# A minibinder against a Pseudomonas MqsR family toxin

The starting design was a 67-residue minibinder that laid its second and third helices, and the beginning of an acidic tail, against a Pseudomonas MqsR family toxin from a type II toxin-antitoxin system.

Target sequence: MEAQKNENVGPTYNLENLKKTVKDLGKKSFTGSSMAGIAELGMTVEDAIDCIDCLCIDDFYKTMPSMKDPGHFQDVYHGKYWSEEIYIKFTGYTVGPVVISFKEK

Starting design: PSEEDVREFNRILEEFIQGGESFLSAYERAFAIVLRMGDSDLSVALSMKLNDMFAAYLGDDDPPEED

Computed backbone of the complex, before any changes:
């Protein structure tokens, strides 16, 4: 496995843990920009949580390193909801994941 | 949410900005305060501020890959 240049390494964060944390924390799992993206899609936060809950491993697109901390990674998924294709990006810490992008693909 | 919680939250962020606190430690401490504040508009606003700030710090707001 050669992941030194942020090529596809596979998901950094366990998807089931992402789903559980988002359901448990609700709005507190989102950045302001991801919340704005949800609103632009005409969705509520509950709609976004449901969208995330429906993700599966096949929806995984790629892992990206954080630009300013190369030991930290982000996972990108392509979700579908209400016939929309949605770009969803997660980052994570020991406490739990944060949804940093939620927007039309 | 108490005024004491808000002051402690801001103090942790200040220590992080000044370079006196590591990323993971600052996030854990600040987010723990947000959680104990309960459900309120203030606690949601603080969590969003924290999440935005740390995403920007890590450079996680890169544009989507199209190339």
């Amino acid at each position: 496995m050669e992941a030194q240049k942020n090529e596809n390494v596979g998901p950094t964060y366990n998807l089931e843990n992402l789903k559980k944390t988002v359901k448990d924390l609700g709005k507190k799992s989102f950045t302001g920009s991801s919340m704005a993206g949800i609103a632009e899609l005409g969705m509520t936060v509950e709609d976004a949580i449901d969208c995330i809950d429906c993700l599966c491993i096949d929806d995984f697109y790629k892992t990206m390193p954080s630009m300013k901390d190369p030991g930290h990674f982000q996972d990108v998924y392509h979700g579908k909801y209400w016939s929309e294709e949605i770009y969803i990006k997660f980052t994570g810490y020991t406490v739990g994941p944060v949804v940093i992008s939620f927007k039309e693909k | 949410p108490s005024e004491e919680d808000v002051r402690e939250f801001n103090r942790i962020l200040e220590e992080f900005i000044q370079g006196g606190e590591s990323f993971l430690s600052a996030y854990e401490r600040a987010f723990a305060i947000v959680l104990r504040m309960g459900d309120s508009d203030l606690s949601v606003a603080l969590s969003m501020k924290l999440n935005d700030m740390f995403a920007a710090y890590l450079g996680d707001d890169d544009p989507p890959e199209e190339d």

Helix 2 set F23, L24, Y27 and F31 along target Y93, V95 and L25. Helices 2 and 3 converged on target K28, while binder N51 and D52 hydrogen-bonded to the nearby target backbone. In the tail, D60 bonded to target S66, Q74 and T91. All structures and binding effects here were computed by a predictive model, not measured.

## Around target K28 and the aromatic patch

Trial 1 tested S47H, D62H and P64K, and the predicted verdict was a large loss. Binder S47 had rested against target K28, with D62 and P64 grazing target K89 and K103, respectively. The variant could not be placed reliably. Crowding at position 47 and a less acidic tail beside lysines were both plausible causes.

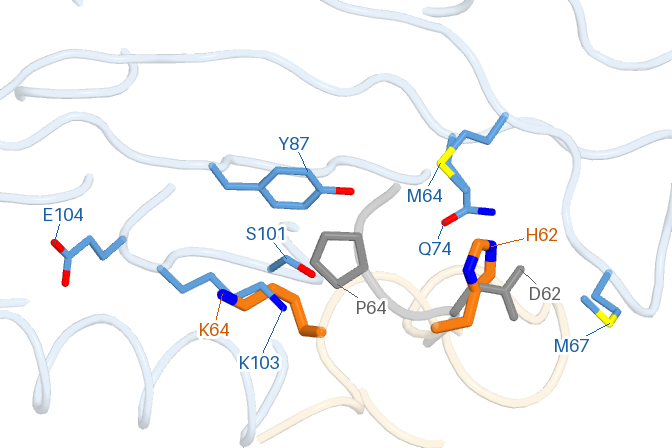
D62H and P64K laid onto the earlier pose near target Y87 and K103, with old side chains gray, new ones orange and target residues blue. Each close-up shows one of several predicted models, with close polar atoms joined by dashes; the discussion ignores those that don't recur across predictions.

Trial 2 introduced L35I and E65A, leaving the modelled hold neither tighter nor looser. Isoleucine skimmed target L25 and K28 as leucine had, and position 65 had no lasting partner either way. Binder S43 gained a hydrogen bond to target K28, but the starting design remained the parent sequence.

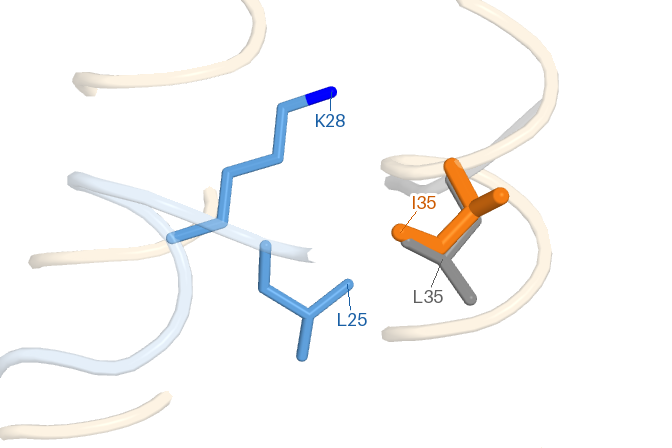
L35I beside target L25 and K28.

In trial 3, the L24M, Y27A, F31Y and V34A variant was predicted to perform worse than the parent sequence. M24 still met target Y93, but A27 gave up the ring's contacts with target Y93 and V95. Y31 kept target V95 while leaving target L25 and K28, and A34 only brushed that lysine. Lost nonpolar packing probably contributed.

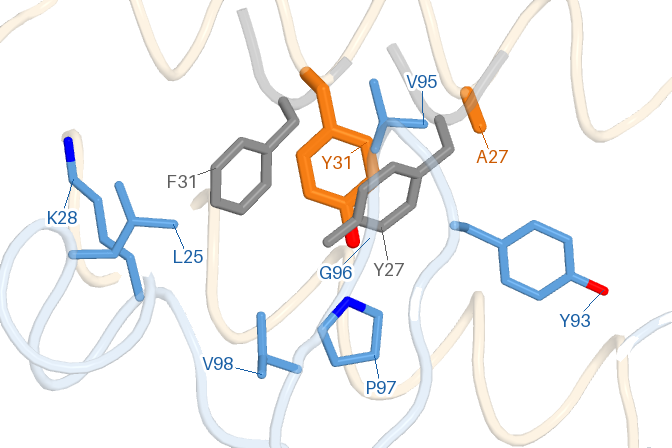
F31Y and Y27A among target L25, K28, Y93 and V95.

## The polar contacts of helix 3 and the tail

With N10E, V34I, N51Q and D60E in trial 4, predicted engagement of the target waned. N10 had lain outside the interface and V34 against target K28, while N51 had bonded to the backbone of target K28 and F30. Lengthening positions 51 and 60 by a methylene could have misaligned their polar groups, though no dependable pose emerged to show it.

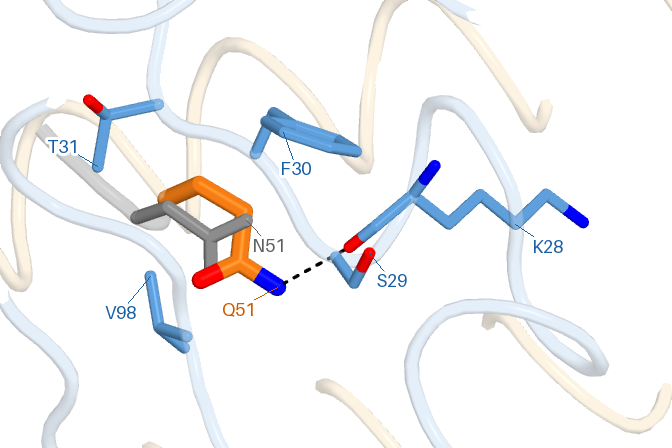
N51Q near target K28, F30, T31 and V98.

Per the model, Y27H, D52V and D60F in trial 5 probably lowered affinity sharply. The replacements altered the ring lying on target Y93 and V95 and removed two carboxylates, including the one bonded to the backbone of target G32. Valine and phenylalanine side chains cannot make such bonds, but the new placement was too uncertain to interpret.

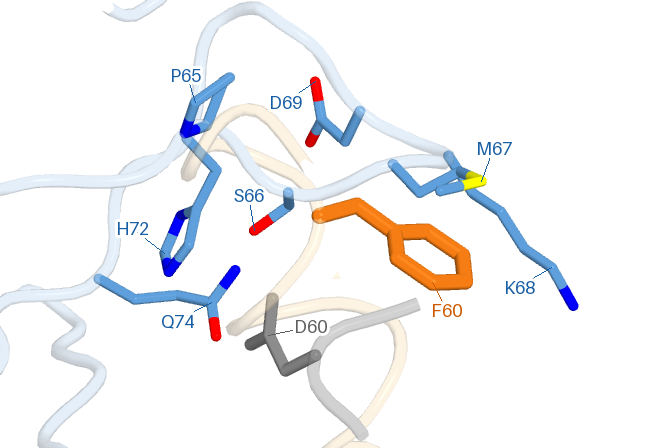
D60F laid onto the earlier pose near target S66, H72 and Q74.

Trial 6 tested S43E, N51M and A55S, and the computed verdict was a heavy loss. S43 and A55 had made only glancing contacts, whereas N51 had been closely engaged. Losing its amide seemed the likeliest cause, although the replacement was not isolated and the pose was unresolved.

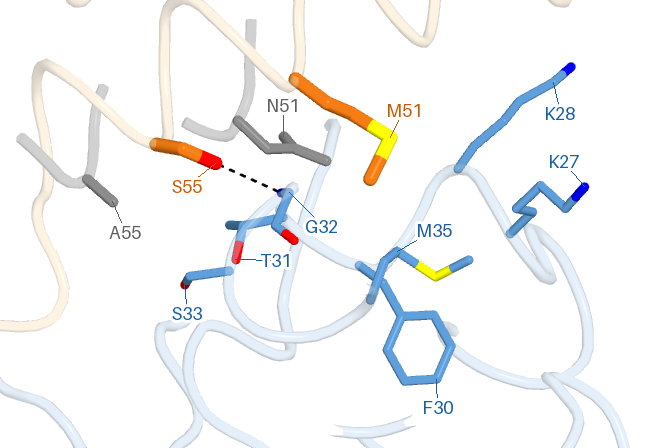
N51M and A55S near target K28, F30, T31 and G32.

Trial 7 brought L35E, N51Q and D60E, and the predicted hold became much looser. It repeated two extensions from trial 4 and put a charge where leucine had skimmed target L25 and K28. With the binder again lacking a trustworthy position, contacts could not explain the steeper fall.

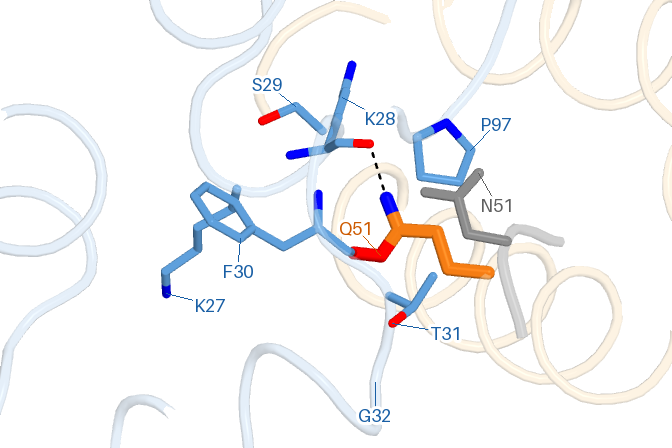
N51Q beside target K28, S29, F30 and T31.

## The nonpolar faces of helices 2 and 3

In trial 8, the M48I and F54L variant performed better than the parent sequence in the prediction. M48 had lain against target G32 and M35; the branched isoleucine settled against target T31. F54 had grazed target Y93, and leucine lightly reached target T91 and V98 as well. These compact side chains may have seated helix 3 more comfortably, and both were carried forward.

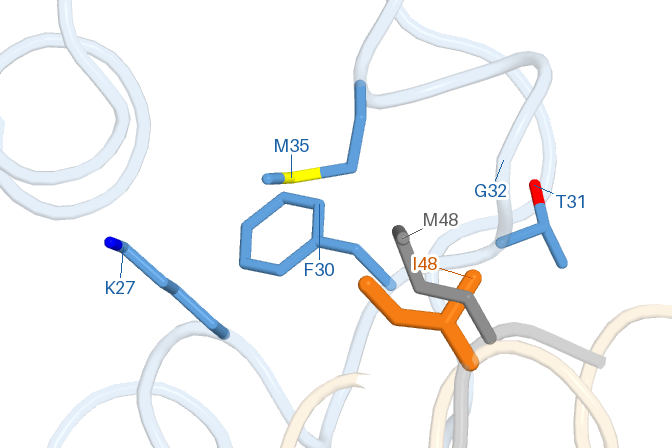
M48I beside target T31, G32 and M35.

With G20K, L24P, A32L and P64E in trial 9, modelled engagement intensified. K20 made no steady contact, P24 preserved the packing against target Y93, and L32 just reached target V95. Position 64 exchanged contact with target K103 for a salt bridge to target K62, although binder D60 lost its bonds to target S66 and Q74. The new charge pair offered an attractive but unproven explanation. All four replacements entered the parent sequence.

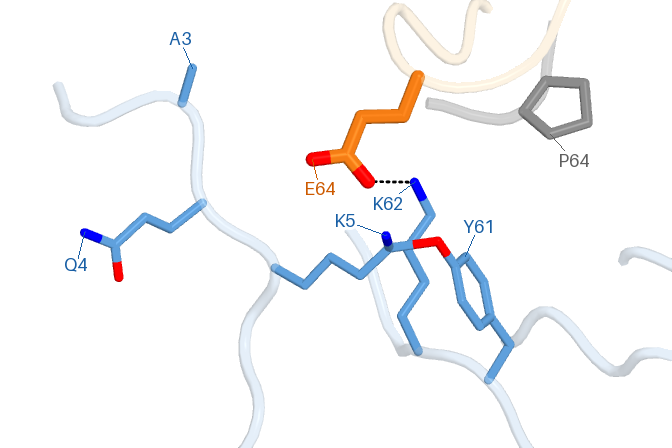
P64E near target Y61 and K62, with the old binder laid onto the new pose.

According to the model, F23I, V44R and I48Y in trial 10 probably cut affinity severely. F23 had touched target Y93, V44 had leaned on target K27 and K28, and I48 had lightly met the adjoining surface. No reliable pose was found, but arginine beside two lysines could have been repelled, and tyrosine may have been too bulky.

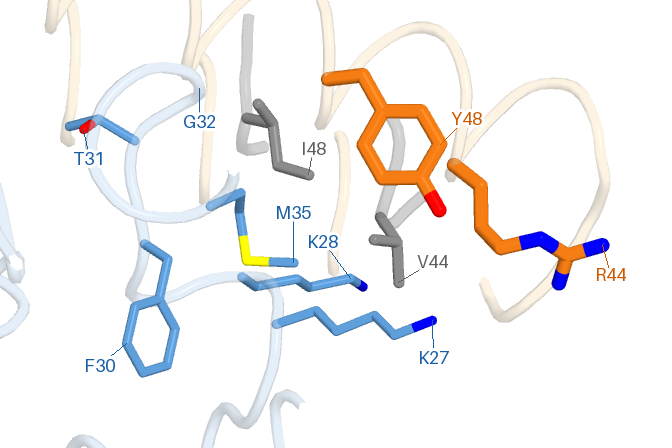
I48Y and V44R near target K27, K28, T31 and M35.

Trial 11 tested E28W and S47F, and the predicted verdict was a large loss. Binder position 28 moved from target T94 to V95. F47 still met target K28, but binder F31 and V34 lost their packing against it, suggesting that the added ring disturbed the fit around the lysine. Restored hydrogen bonds from D60 did not compensate.

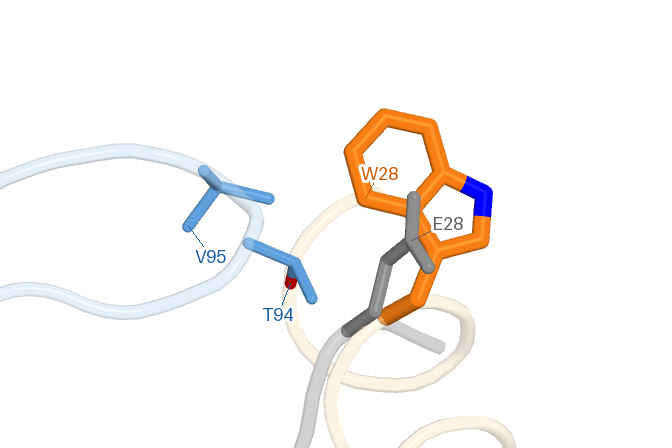
E28W beside target T94 and V95.

Trial 12 introduced F31L, I48N and D67T, and the computed hold loosened. N48 made new hydrogen bonds to the backbone of target K27 and F30, and position 67 stayed free. L31 kept target V95 but lost target K28, as did binder V34. The new bonds apparently did not repay the lost packing.

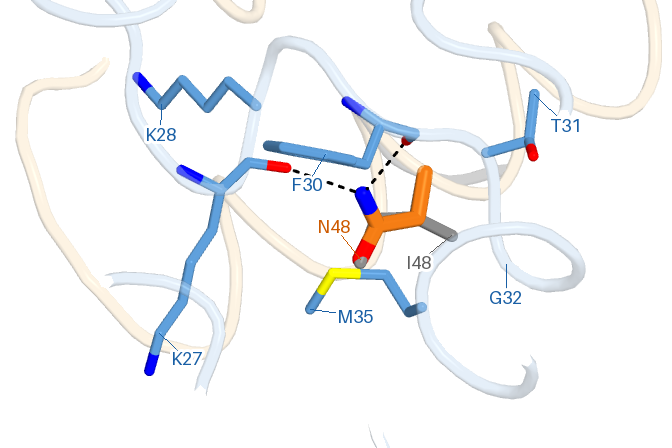
I48N near target K27, F30 and T31.

## The Y93 edge, the target backbone and the lysines

In trial 13, the F23N, S43W and E64Y variant was predicted to perform worse than the parent sequence. N23 let go of target Y93, and Y64 forfeited the salt bridge to target K62. Tryptophan, like serine before it, only grazed target K28, so it seemed to offer little in return.

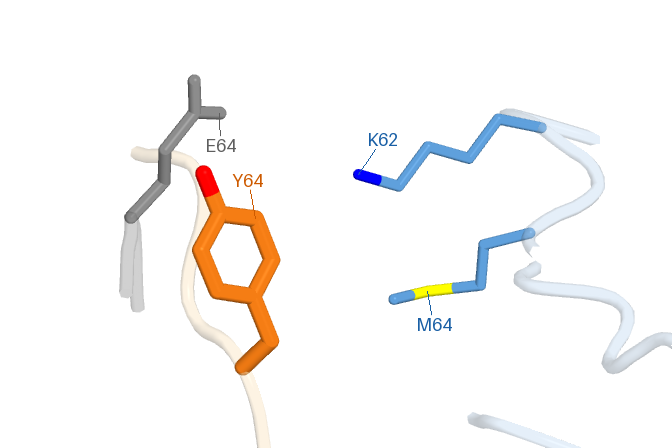
E64Y near target K62 and M64, with the old binder laid onto the new pose.

With P24E, V34L, N51Q and D60E in trial 14, predicted engagement waned. Position 24 slipped from target Y93 to T94, and L34 traded packing against target K28 for a backbone hydrogen bond. Q51 bonded to the backbone of target K28 but no longer to that of F30. E60 reached target Q74 and formed a salt bridge with target K89, while binder D62 lost its bridge to target K62. The longer pair at 51 and 60 could therefore be accommodated, though perhaps at the expense of other contacts.

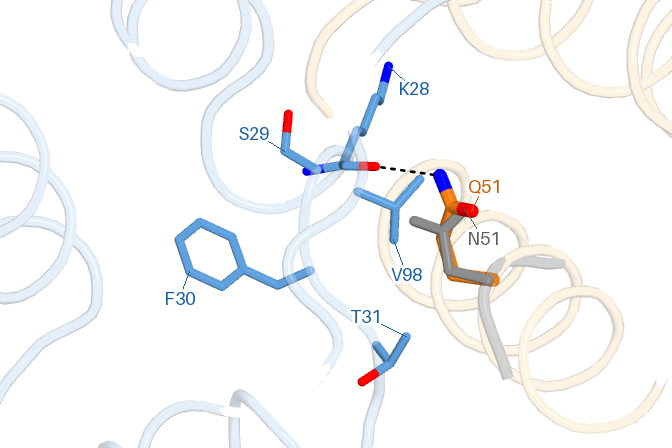
N51Q against target K28, F30, T31 and V98.

Per the model, Y27D and E64S in trial 15 probably lowered affinity greatly. D27 abandoned target Y93 and V95, and S64 exchanged the bridge to target K62 for faint contacts. The pose shifted, and binder F23, E28 and F31 lost packing too. As in trial 3, this was consistent with Y27 helping to seat helix 2.

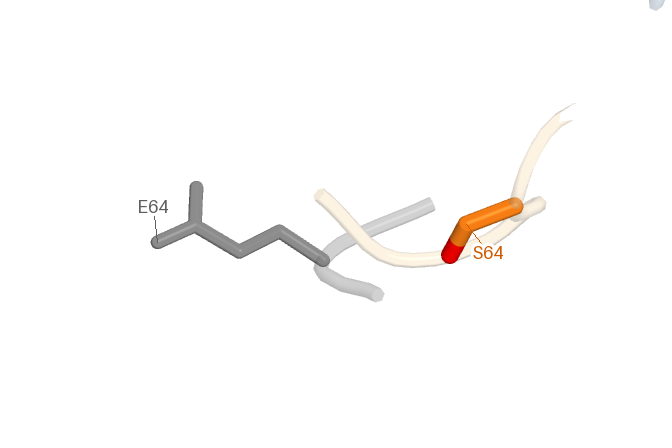
E64S with the old binder laid onto the new pose and no target residue close enough to draw.

Trial 16 tested D52T and D67N, and the modelled verdict was a loss. Threonine kept the bond to the backbone of target G32, and position 67 remained unengaged, so local contacts did not explain the result. Binder D62 lost its bridge to target K62, possibly as the less acidic tail rearranged.

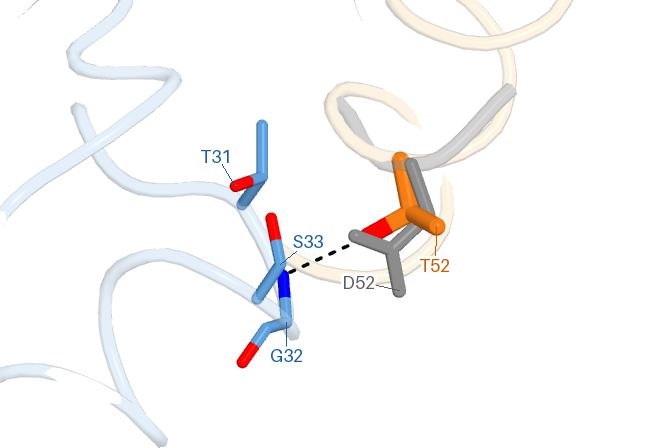
D52T beside target T31, G32 and S33.

Trial 17 brought I33V, S47A and E66L, and the predicted hold tightened. Only position 47 steadily contacted the target, with alanine resting against target K28 as serine had. A methyl group may have suited the lysine's aliphatic stem, but the contacts showed no clear cause, and binder F23 even lost its packing against target Y93. All three replacements were kept.

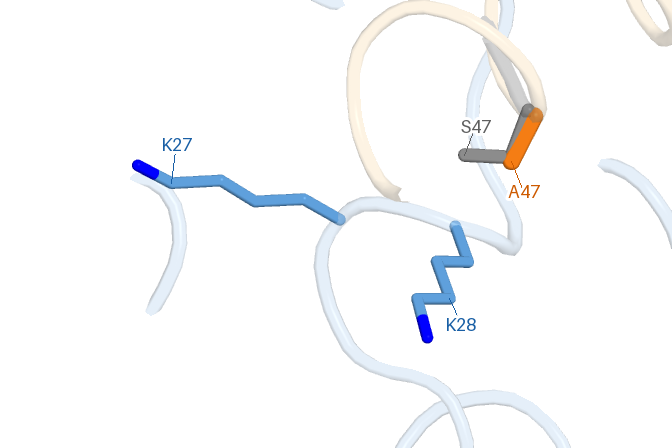
S47A beside target K27 and K28.

## The whole interface

The trial 17 design was the best overall, predicted to bind far better than the start. It carried G20K, L24P, A32L, I33V, S47A, M48I, F54L, P64E and E66L.

Final design: PSEEDVREFNRILEEFIQGKESFPSAYERAFLVVLRMGDSDLSVALAIKLNDMLAAYLGDDDPEELD

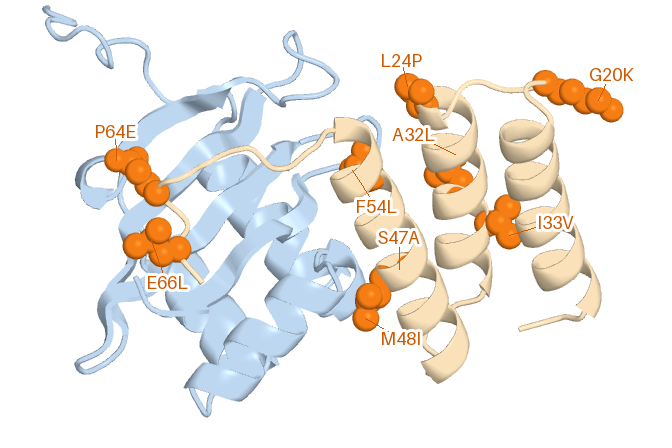
The final complex, with the target pale blue, the binder pale orange and side chains that differ from the start as orange spheres.

Because replacements always came in groups, the preferences at single positions remained inferences. On helix 2, the predictions favored aromatic Y27 and F31 over the patch formed by target Y93, V95 and L25, with proline accepted at binder position 24. Around target K28 they favored compact side chains, V34, V44 and A47, with binder D39 and S43 supplying polar partners.

Further along helix 3, they favored short, polar N51 and D52 facing the target backbone, aliphatic residues at 48 and 54, and L58 pairing its backbone with target M67 and K68. The favored tail was acidic, with D60, D62, E64 and E65 engaging target K62, K89 and K103. The changes to avoid, by these predictions, were bulk at binder position 47, arginine at 44, loss of the rings at 27 and 31, longer or nonpolar side chains at 51 and 60, and removal of the acids facing target K62.